Engineer: The target is SsrA-binding protein from the Parcubacteria group: MKEYATNPKANFDYEILETVEAGLVLKGYEVKSIKTGKVSIKGSYVKIINGIPELIGATISPYQPSNMPETYDPQQTRKLLMSKKQINVLVGLSHSQGLTLIPLKLYENHHRVKLLVGVAKGKKKHDKRRSIKKKDLARARQRGITED

The starting binder is an antibody Fv: VH: QVQLTESGPGLVAPSQSLSITCTVSGFSLNFYQVHWVRQPPGKGLEWLVVIDLLDMKTYNSALKSRLSISKDNSKSQVFLKMNSLQTDDTAMYYCARGTTMQYWGQGTTLTVSS VL: DIELTQSPATLSVTPGDSVSLSCRASQSVDYYLHWYQQKSHESPRLLIKYATTLESGIPSRFSGSGSGTDFTLSINSVETEDFGMYFCQQFYLLRATFGGGTKLEIK

A model of the two together, with the target as the first chain:
């Protein structure tokens, strides 16, 4: 299973309660860009707008500019692929329980580009301070083993 | 109060099939994934399978050909089936809720013996 | 599959000692590493989630550190109730795996 992008800071800002897989509606040139590493999901999010789940703020940069439409926006919104039943479950989670949908990983499963989505809630300021302190200590302890 | 309870046959002969039920309460299977994990006597934990809130199923790759999982949300039940049992399938079988397996059942013992 | 190697296999200590348990992954799991305690005849109990986050209701003497491939569970001033088995578990993507466990026993 090949991984194309991650959101390594998500756990800093959010408590991840559950995870789900979704497909994406992508053009062939976007798939090419993703497979060659021209992708970032850092700072992106998932919203369901009028029953349509969308990945917002992900960057898919041109693999080769000549192979892209002249009006291509690397940060354009992309639709997610999921069934109506699956969308209804996520709507119930995000609206009735005040939870947020956060992209965690972009990867290949069954020869298709997939998105792992976290069902998460925001951390309080106090919890964020504790997470920062532990993270700084972990980095200090790891310095002698590997570099970031 | 979140609770998971496993129930199964206890004793099964080799080559037969296992069917174990996880009955849950205090939460909806519409909102949480459920895992099955086993532990042979005196040994470590072995992850078997997950069914997620969207009905996606992922299996331990070494056991995939013998495992199946399903659920019935209206009955609050998750079902594990394992075919072609052998004596080394003797273990405690647990179900656990959530991507971090925060809540566990008490387990049910399966003994595979003639 | 991602293998998790826990060391040592057994750790003998006196109550009051501070200890560190190691978990090493065969490939990066980022922060998707969780720690569980299992006492005799009991189900596993989540201690640390996502490498460093203490689970609600777990004493603060437990802490987790690490990311990527090398992870540590630390117990500051071991209490008699802490003896038992400790497992790390990764759920980086679609398949989970457990480490072989570390037995924490009284010296």
């Amino acid at each position: 299973m090949k991984e194309y992008a991650t959101n390594p800071k998500a756990n800093f800002d959010y408590e991840i309660l559950e995870t789900v897989e979704a497909g994406l509606v992508l053009k062939g040139y976007e798939v090419k860009s993703i497979k060659t590493g021209k992708v970032s999901i850092k700072g992106s999010y998932v919203k369901i707008i009028n029953g349509i789940p969308e990945l917002i703020g992900a960057t898919i940069s041109p693999y080769q500019p000549s192979n892209m439409p002249e009006t291509y926006d690397p940060q354009q919104t992309r639709k997610l692929l999921m069934s109506k039943k699956q969308i209804n479950v996520l709507v119930g989670l995000s609206h009735s329980q005040g939870l947020t949908l956060i992209p965690l990983k972009l990867y290949e499963n069954h020869h298709r580009v997939k998105l792992l989505v976290g069902v998460a809630k925001g951390k309080k300021k106090h919890d964020k301070r504790r997470s920062i302190k532990k993270k700084d200590l972990a980095r200090a302890r790891q310095r002698g083993i590997t570099e970031d | 109060q979140v609770q998971l309870t496993e129930s199964g046959p206890g004793l099964v002969a080799p080559s037969q099939s296992l069917s174990i039920t996880c009955t849950v309460s205090g939460f909806s299977l519409n909102f949480y994934q459920v895992h099955w994990v086993r532990q042979p006597p005196g040994k470590g934990l072995e992850w078997l399978v997950v069914i997620d809130l969207l009905d996606m199923k992922t299996y331990n790759s070494a056991l995939k050909s013998r495992l199946s999982i399903s659920k019935d949300n209206s009955k609050s039940q998750v079902f594990l089936k394992m075919n072609s049992l052998q004596t080394d399938d003797t273990a405690m079988y647990y179900c656990a809720r959530g991507t971090t397996m925060q809540y566990w059942g008490q387990g049910t013992t399966l003994t595979v013996s003639s | 599959d991602i293998e998790l190697t826990q060391s040592p296999a057994t750790l003998s200590v006196t109550p009051g000692d501070s200890v560190s348990l190691s978990c090493r992954a065969s490939q990066s799991v980022d922060y998707y590493l969780h720690w569980y305690q299992q006492k005799s005849h009991e189900s596993p109990r989540l201690l640390i989630k996502y490498a460093t986050t203490l689970e609600s209701g777990i004493p603060s003497r437990f802490s987790g550190s690490g990311s990527g491939t090398d992870f540590t569970l630390s117990i500051n001033s071991v209490e008699t109730e802490d003896f038992g088995m400790y497992f790390c578990q990764q759920f980086y993507l679609l398949r989970a795996t457990f480490g072989g466990g570390t037995k924490l026993e009284i010296k």

Where do they meet?

Analyst: Nothing here has been made or tested; all structures and binding effects are predictions. HC and LC mark the antibody's heavy and light chains, each numbered sequentially. The HC loops cover the target's strand from Glu18 to Glu21 and a helix bearing Lys85, Val89 and Leu93. The LC reaches target Met1, Glu3, Asn11, Ile16 and Lys105. Each round is compared with the baseline, the best design so far.

Engineer: Briefly, what does LC Tyr32Phe do to binding?

Analyst: No appreciable effect is predicted, so the baseline stays. Without its hydroxyl, this CDR-L1 ring still rests against target Lys105 and also meets Leu116. Elsewhere, hydrogen bonds to target Glu18 and Thr19 shift from HC Gln33 to HC Thr99.

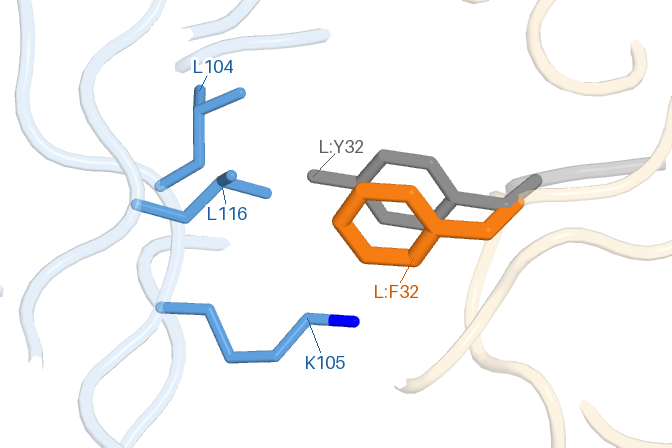
LC Tyr32Phe is shown with the old side chain gray, the new one orange, and target Leu104, Lys105 and Leu116 blue. Each close-up shows one of several predicted models, with close polar atoms joined by dashes; some don't hold up in repeat predictions, and the text doesn't count them.

Engineer: Would you class binding after HC Gly98Ser as increased, decreased or unchanged?

Analyst: Increased, in the prediction, and this becomes the baseline. The CDR-H3 glycine only grazes target Glu18, whereas serine hydrogen-bonds to it. A small hydroxyl donor suits a carboxylate, which probably explains the gain.

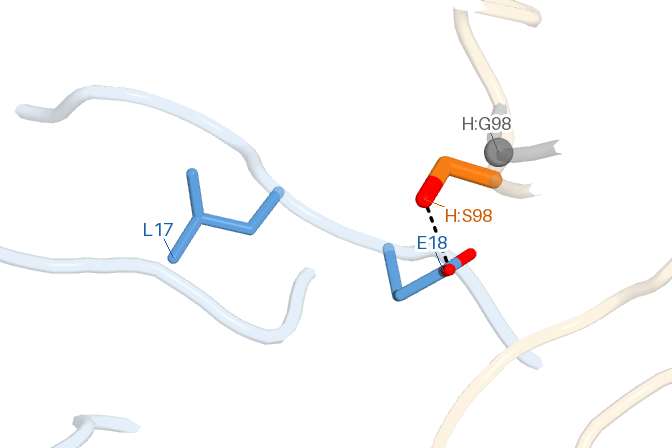
HC Gly98Ser is shown beside target Leu17 and Glu18.

Engineer: Any binding penalty from LC Tyr31Leu?

Analyst: None predicted, and no bonus either, so tyrosine stays. Its ring in CDR-L1 lies against target Pro8 and Asn11, while leucine hardly reaches Asn11. A new hydrogen bond from LC Tyr32 to that asparagine may compensate.

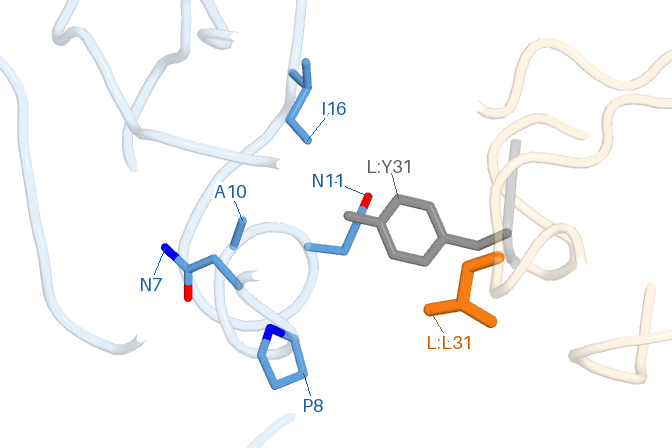
LC Tyr31Leu appears with target Pro8, Asn11 and Ile16.

Engineer: How do HC Asp52Asn and LC Leu93Glu together affect the thermodynamic favourability of binding?

Analyst: It is predicted to fall sharply, and neither is kept. In the baseline, HC Asp52 in CDR-H2 skims target Thr19 and Val20, and LC Leu93 in CDR-L3 nestles against target Met1 and Tyr107. The variant cannot be placed reliably. Putting a charge against that greasy patch could be costly, but neither change is isolated.

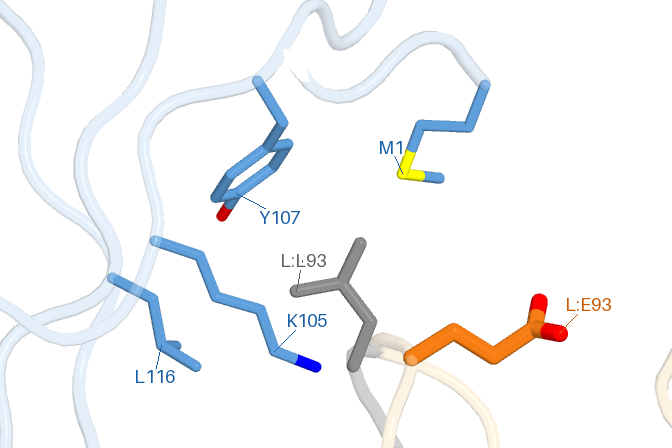
LC Leu93Glu is overlaid on the earlier pose near target Met1 and Tyr107.

Engineer: In short, LC Tyr92Trp and binding?

Analyst: It impairs predicted binding, so tyrosine remains. Tryptophan preserves this CDR-L3 position's packing against target Glu3 and Lys105 and adds Thr6, but loses the hydrogen bond to Glu3. The extra surface apparently cannot replace that bond.

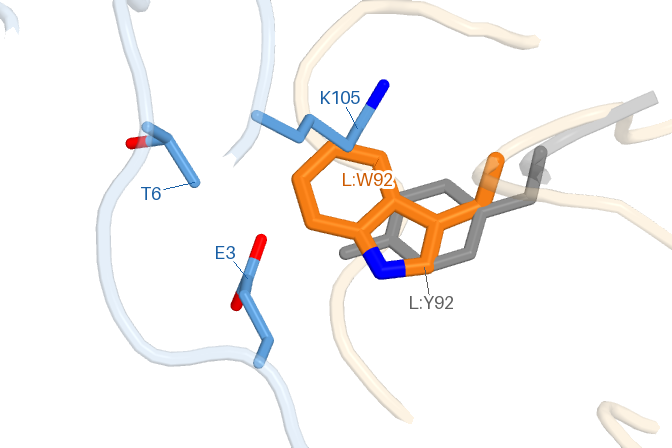
LC Tyr92Trp is drawn with target Glu3, Thr6 and Lys105.

Engineer: Is binding increased, decreased or unchanged by HC Leu54Tyr?

Analyst: Greatly decreased, as modelled, so the baseline holds. This CDR-H2 leucine fits between target Val20 on the strand and Gln86, Val89 and Leu90 on the helix. With tyrosine, no dependable binding arrangement emerges. Its longer, rigid side chain may be too bulky there.

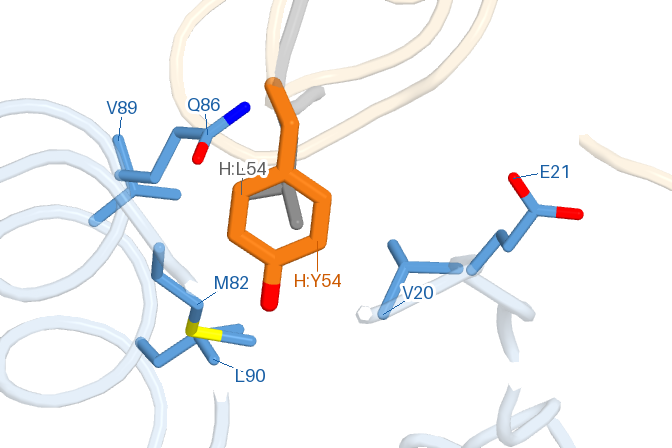
HC Leu54Tyr is superimposed on the earlier pose among target Val20, Gln86, Val89 and Leu90.

Engineer: Does LC Tyr50Gln carry a binding penalty?

Analyst: Neither a penalty nor a bonus is expected, and it isn't adopted. The CDR-L2 tyrosine leans on target Asn11 and Ile16 and hydrogen-bonds to the Ile16 backbone. Glutamine retains the Ile16 interactions and hydrogen-bonds to target Asn11 and the Tyr14 backbone, seemingly an even trade for the ring.

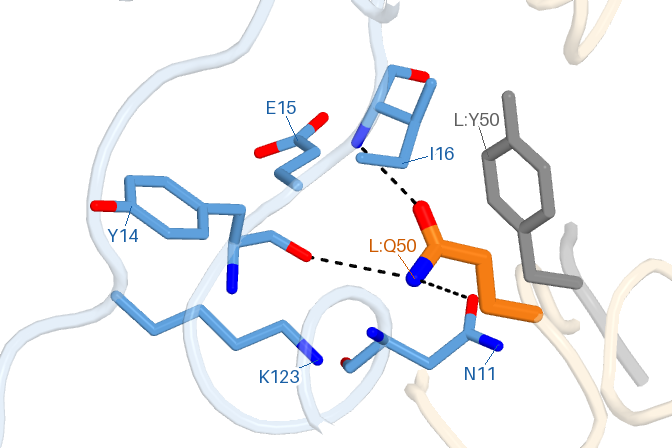
LC Tyr50Gln is shown with target Asn11, Tyr14 and Ile16.

Engineer: What happens to the favourability of binding with HC Thr99Arg plus LC Tyr32Arg?

Analyst: Computed favourability drops steeply, so both are discarded. HC Thr99 in CDR-H3 sits against target Glu18 and hydrogen-bonds to it through the antibody backbone, while LC Tyr32 touches target Lys105. The variant's placement is uncertain. Arginine might crowd the strand or repel the lysine, but either change could be responsible.

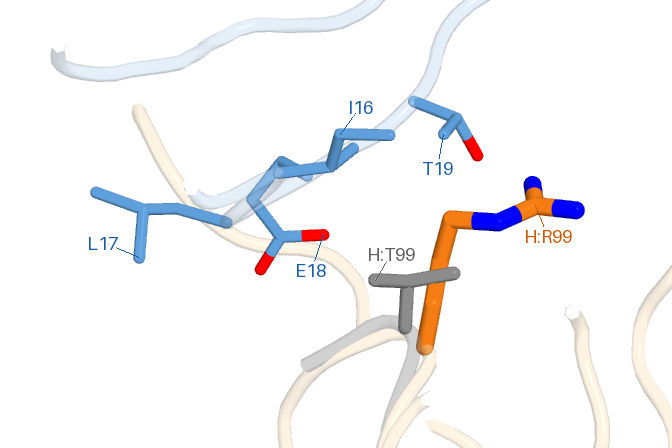
HC Thr99Arg is laid onto the earlier pose beside target Ile16 through Thr19.

Engineer: Briefly, how does binding fare with LC Tyr50Phe?

Analyst: About the same, by prediction, leaving the baseline in place. Phenylalanine keeps the packing against target Asn11 and Ile16 but gives up the hydrogen bond to the Ile16 backbone, suggesting that bond is dispensable.

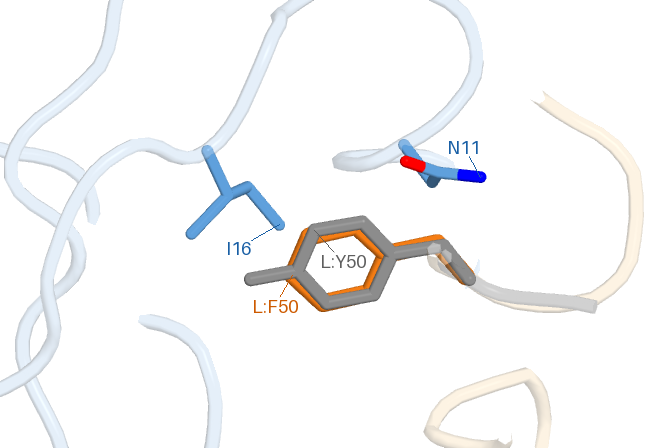
LC Tyr50Phe appears beside target Asn11 and Ile16.

Engineer: How would you classify the effect of LC Leu94Gly?

Analyst: As a large decrease in predicted binding, so leucine stays. It contacts target Met1 and Asn109 from CDR-L3, and the glycine variant has no trustworthy docked position. Removing the side chain probably costs packing and may loosen the loop.

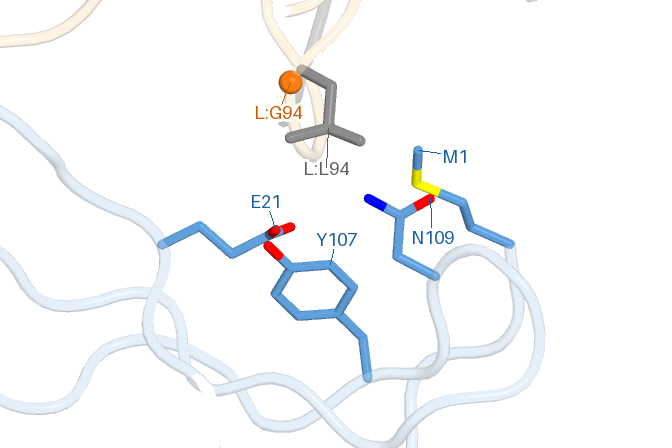
LC Leu94Gly is drawn with target Met1, Glu21, Tyr107 and Asn109.

Engineer: Any penalty from HC Asn30Asp with LC Asp30Thr?

Analyst: Yes, a predicted binding penalty, and the pair is dropped. HC position 30 in CDR-H1 only brushes target Val89 either way. LC Asp30 in CDR-L1 pairs with target Lys105 in the starting model, but here neither it nor threonine holds a consistent contact. The contacts don't explain the loss.

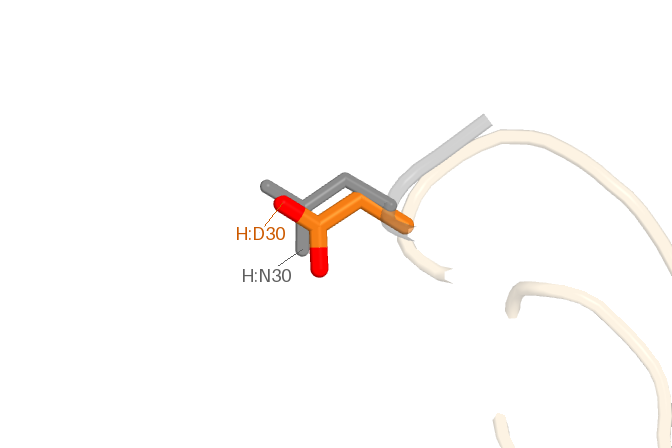
HC Asn30Asp is shown with no target residue close enough to draw.

Engineer: How does LC Tyr31Gln affect the thermodynamics of binding?

Analyst: Modelled favourability is essentially unaffected, so the baseline stands. Like leucine, glutamine gives up the packing against target Pro8 and scarcely meets Asn11. The ring here seems to contribute little.

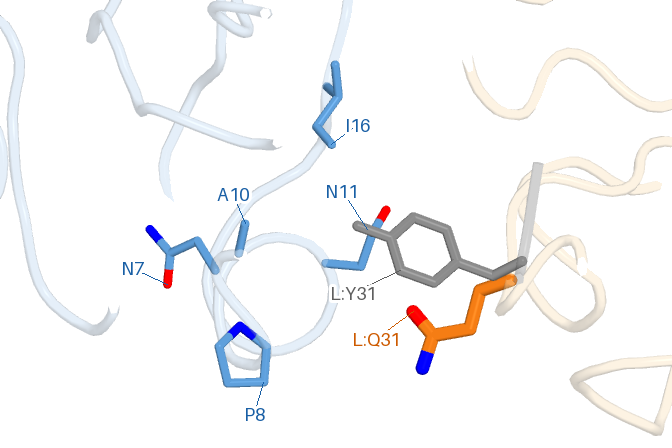
LC Tyr31Gln appears with target Pro8, Asn11 and Ile16.

Engineer: In brief, HC Ser28Pro and binding?

Analyst: It improves predicted binding and joins HC Ser98 in the baseline. Neither residue at this CDR-H1 position maintains a target contact, and small shifts elsewhere offer no explanation. Proline restricts the backbone, so it might steady the loop.

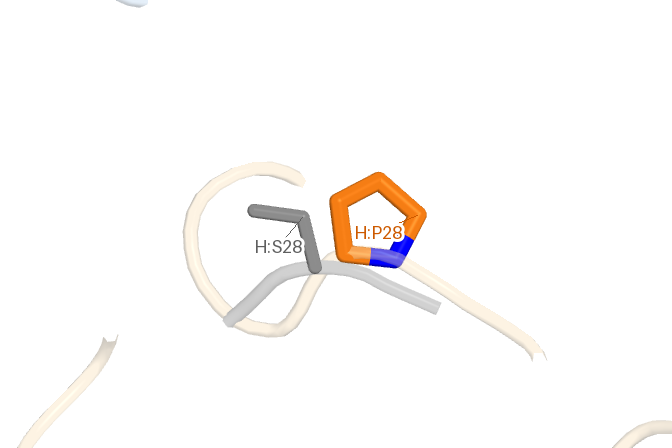
HC Ser28Pro is shown without target residues, none being near enough.

Engineer: Increased, decreased or unchanged binding for LC Tyr50Arg?

Analyst: Decreased, according to the prediction, so tyrosine is retained. Arginine hydrogen-bonds to target Asn11 but loses contact with Ile16. Tyrosine, phenylalanine and glutamine all press against that isoleucine, so this packing may be what matters, though the added charge could also hurt.

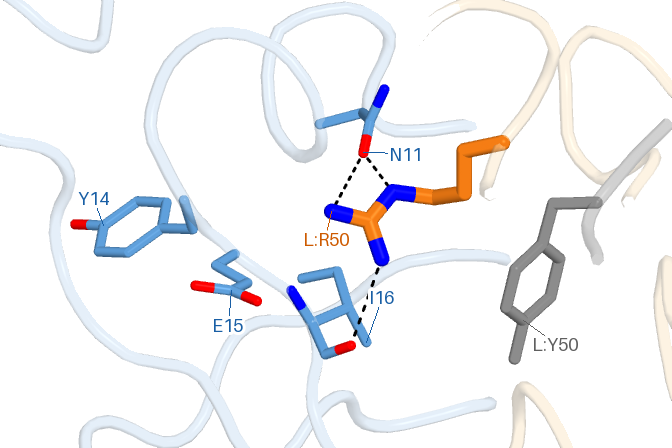
LC Tyr50Arg is drawn with target Asn11, Glu15 and Ile16.

Engineer: Is there a binding cost to HC Ser98Gly?

Analyst: Yes, a computed one, so serine stays. Reverting to glycine removes the hydrogen bond to target Glu18 and leaves only a glancing contact, supporting the idea that this bond helps.

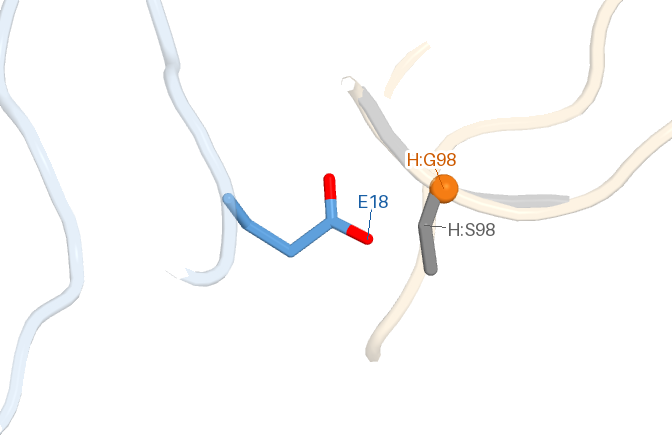
HC Ser98Gly appears beside target Glu18, with the old binder laid onto the new pose.

Engineer: How is the favourability of binding affected by HC Tyr32Arg with HC Thr99Ala?

Analyst: It goes up in the prediction, and both enter the baseline. Arginine in CDR-H1 keeps tyrosine's packing against target Glu18 and adds a salt bridge. Alanine preserves threonine's Glu18 contacts and gains a backbone-to-backbone hydrogen bond with target Leu17. Charge pairing and a closer fit to the strand are both plausible, but their contributions can't be separated.

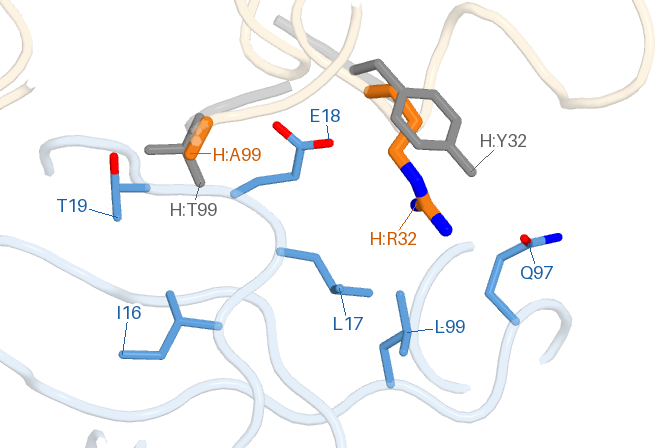
HC Tyr32Arg and HC Thr99Ala are shown with target Leu17, Glu18 and Gln97.

Engineer: Which design is best overall?

Analyst: The one carrying HC Ser28Pro, Tyr32Arg, Gly98Ser and Thr99Ala, with the LC unchanged. It is predicted to bind far better than the start, with a confidently modelled interface: VH: QVQLTESGPGLVAPSQSLSITCTVSGFPLNFRQVHWVRQPPGKGLEWLVVIDLLDMKTYNSALKSRLSISKDNSKSQVFLKMNSLQTDDTAMYYCARSATMQYWGQGTTLTVSS VL: DIELTQSPATLSVTPGDSVSLSCRASQSVDYYLHWYQQKSHESPRLLIKYATTLESGIPSRFSGSGSGTDFTLSINSVETEDFGMYFCQQFYLLRATFGGGTKLEIK

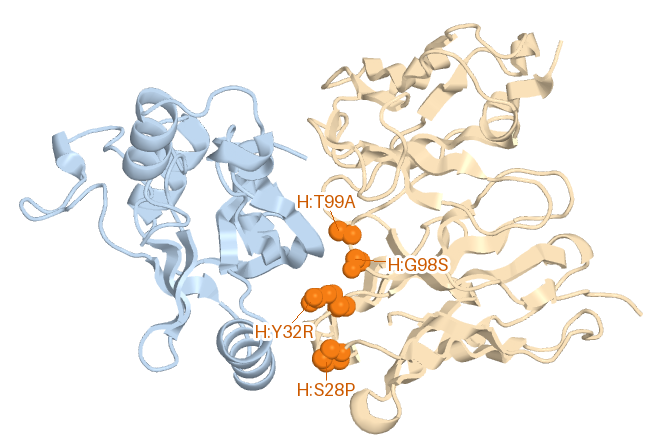
The final complex shows the target in pale blue, the binder in pale orange and the changed side chains as orange spheres.

Engineer: What does this target want from a binder?

Analyst: The predictions favour surrounding target Glu18 with hydrogen bonds from HC Gln33 and Ser98, plus positive HC Arg32 combined with small HC Ala99. They favour leucine at HC 54 between strand and helix, leucines at LC 93 and 94, tyrosine at LC 92 for target Glu3, and proline at HC 28. HC Phe31 and Leu53 also cover the target helix, though neither is varied.

LC 31 tolerates leucine or glutamine, LC 32 phenylalanine, and LC 50 side chains that still reach target Ile16. The predictions argue against tyrosine at HC 54, glycine at HC 98 or LC 94, tryptophan at LC 92 and arginine at LC 50. They also disfavour, as pairs, HC Asn52 with LC Glu93, HC Arg99 with LC Arg32, and HC Asp30 with LC Thr30.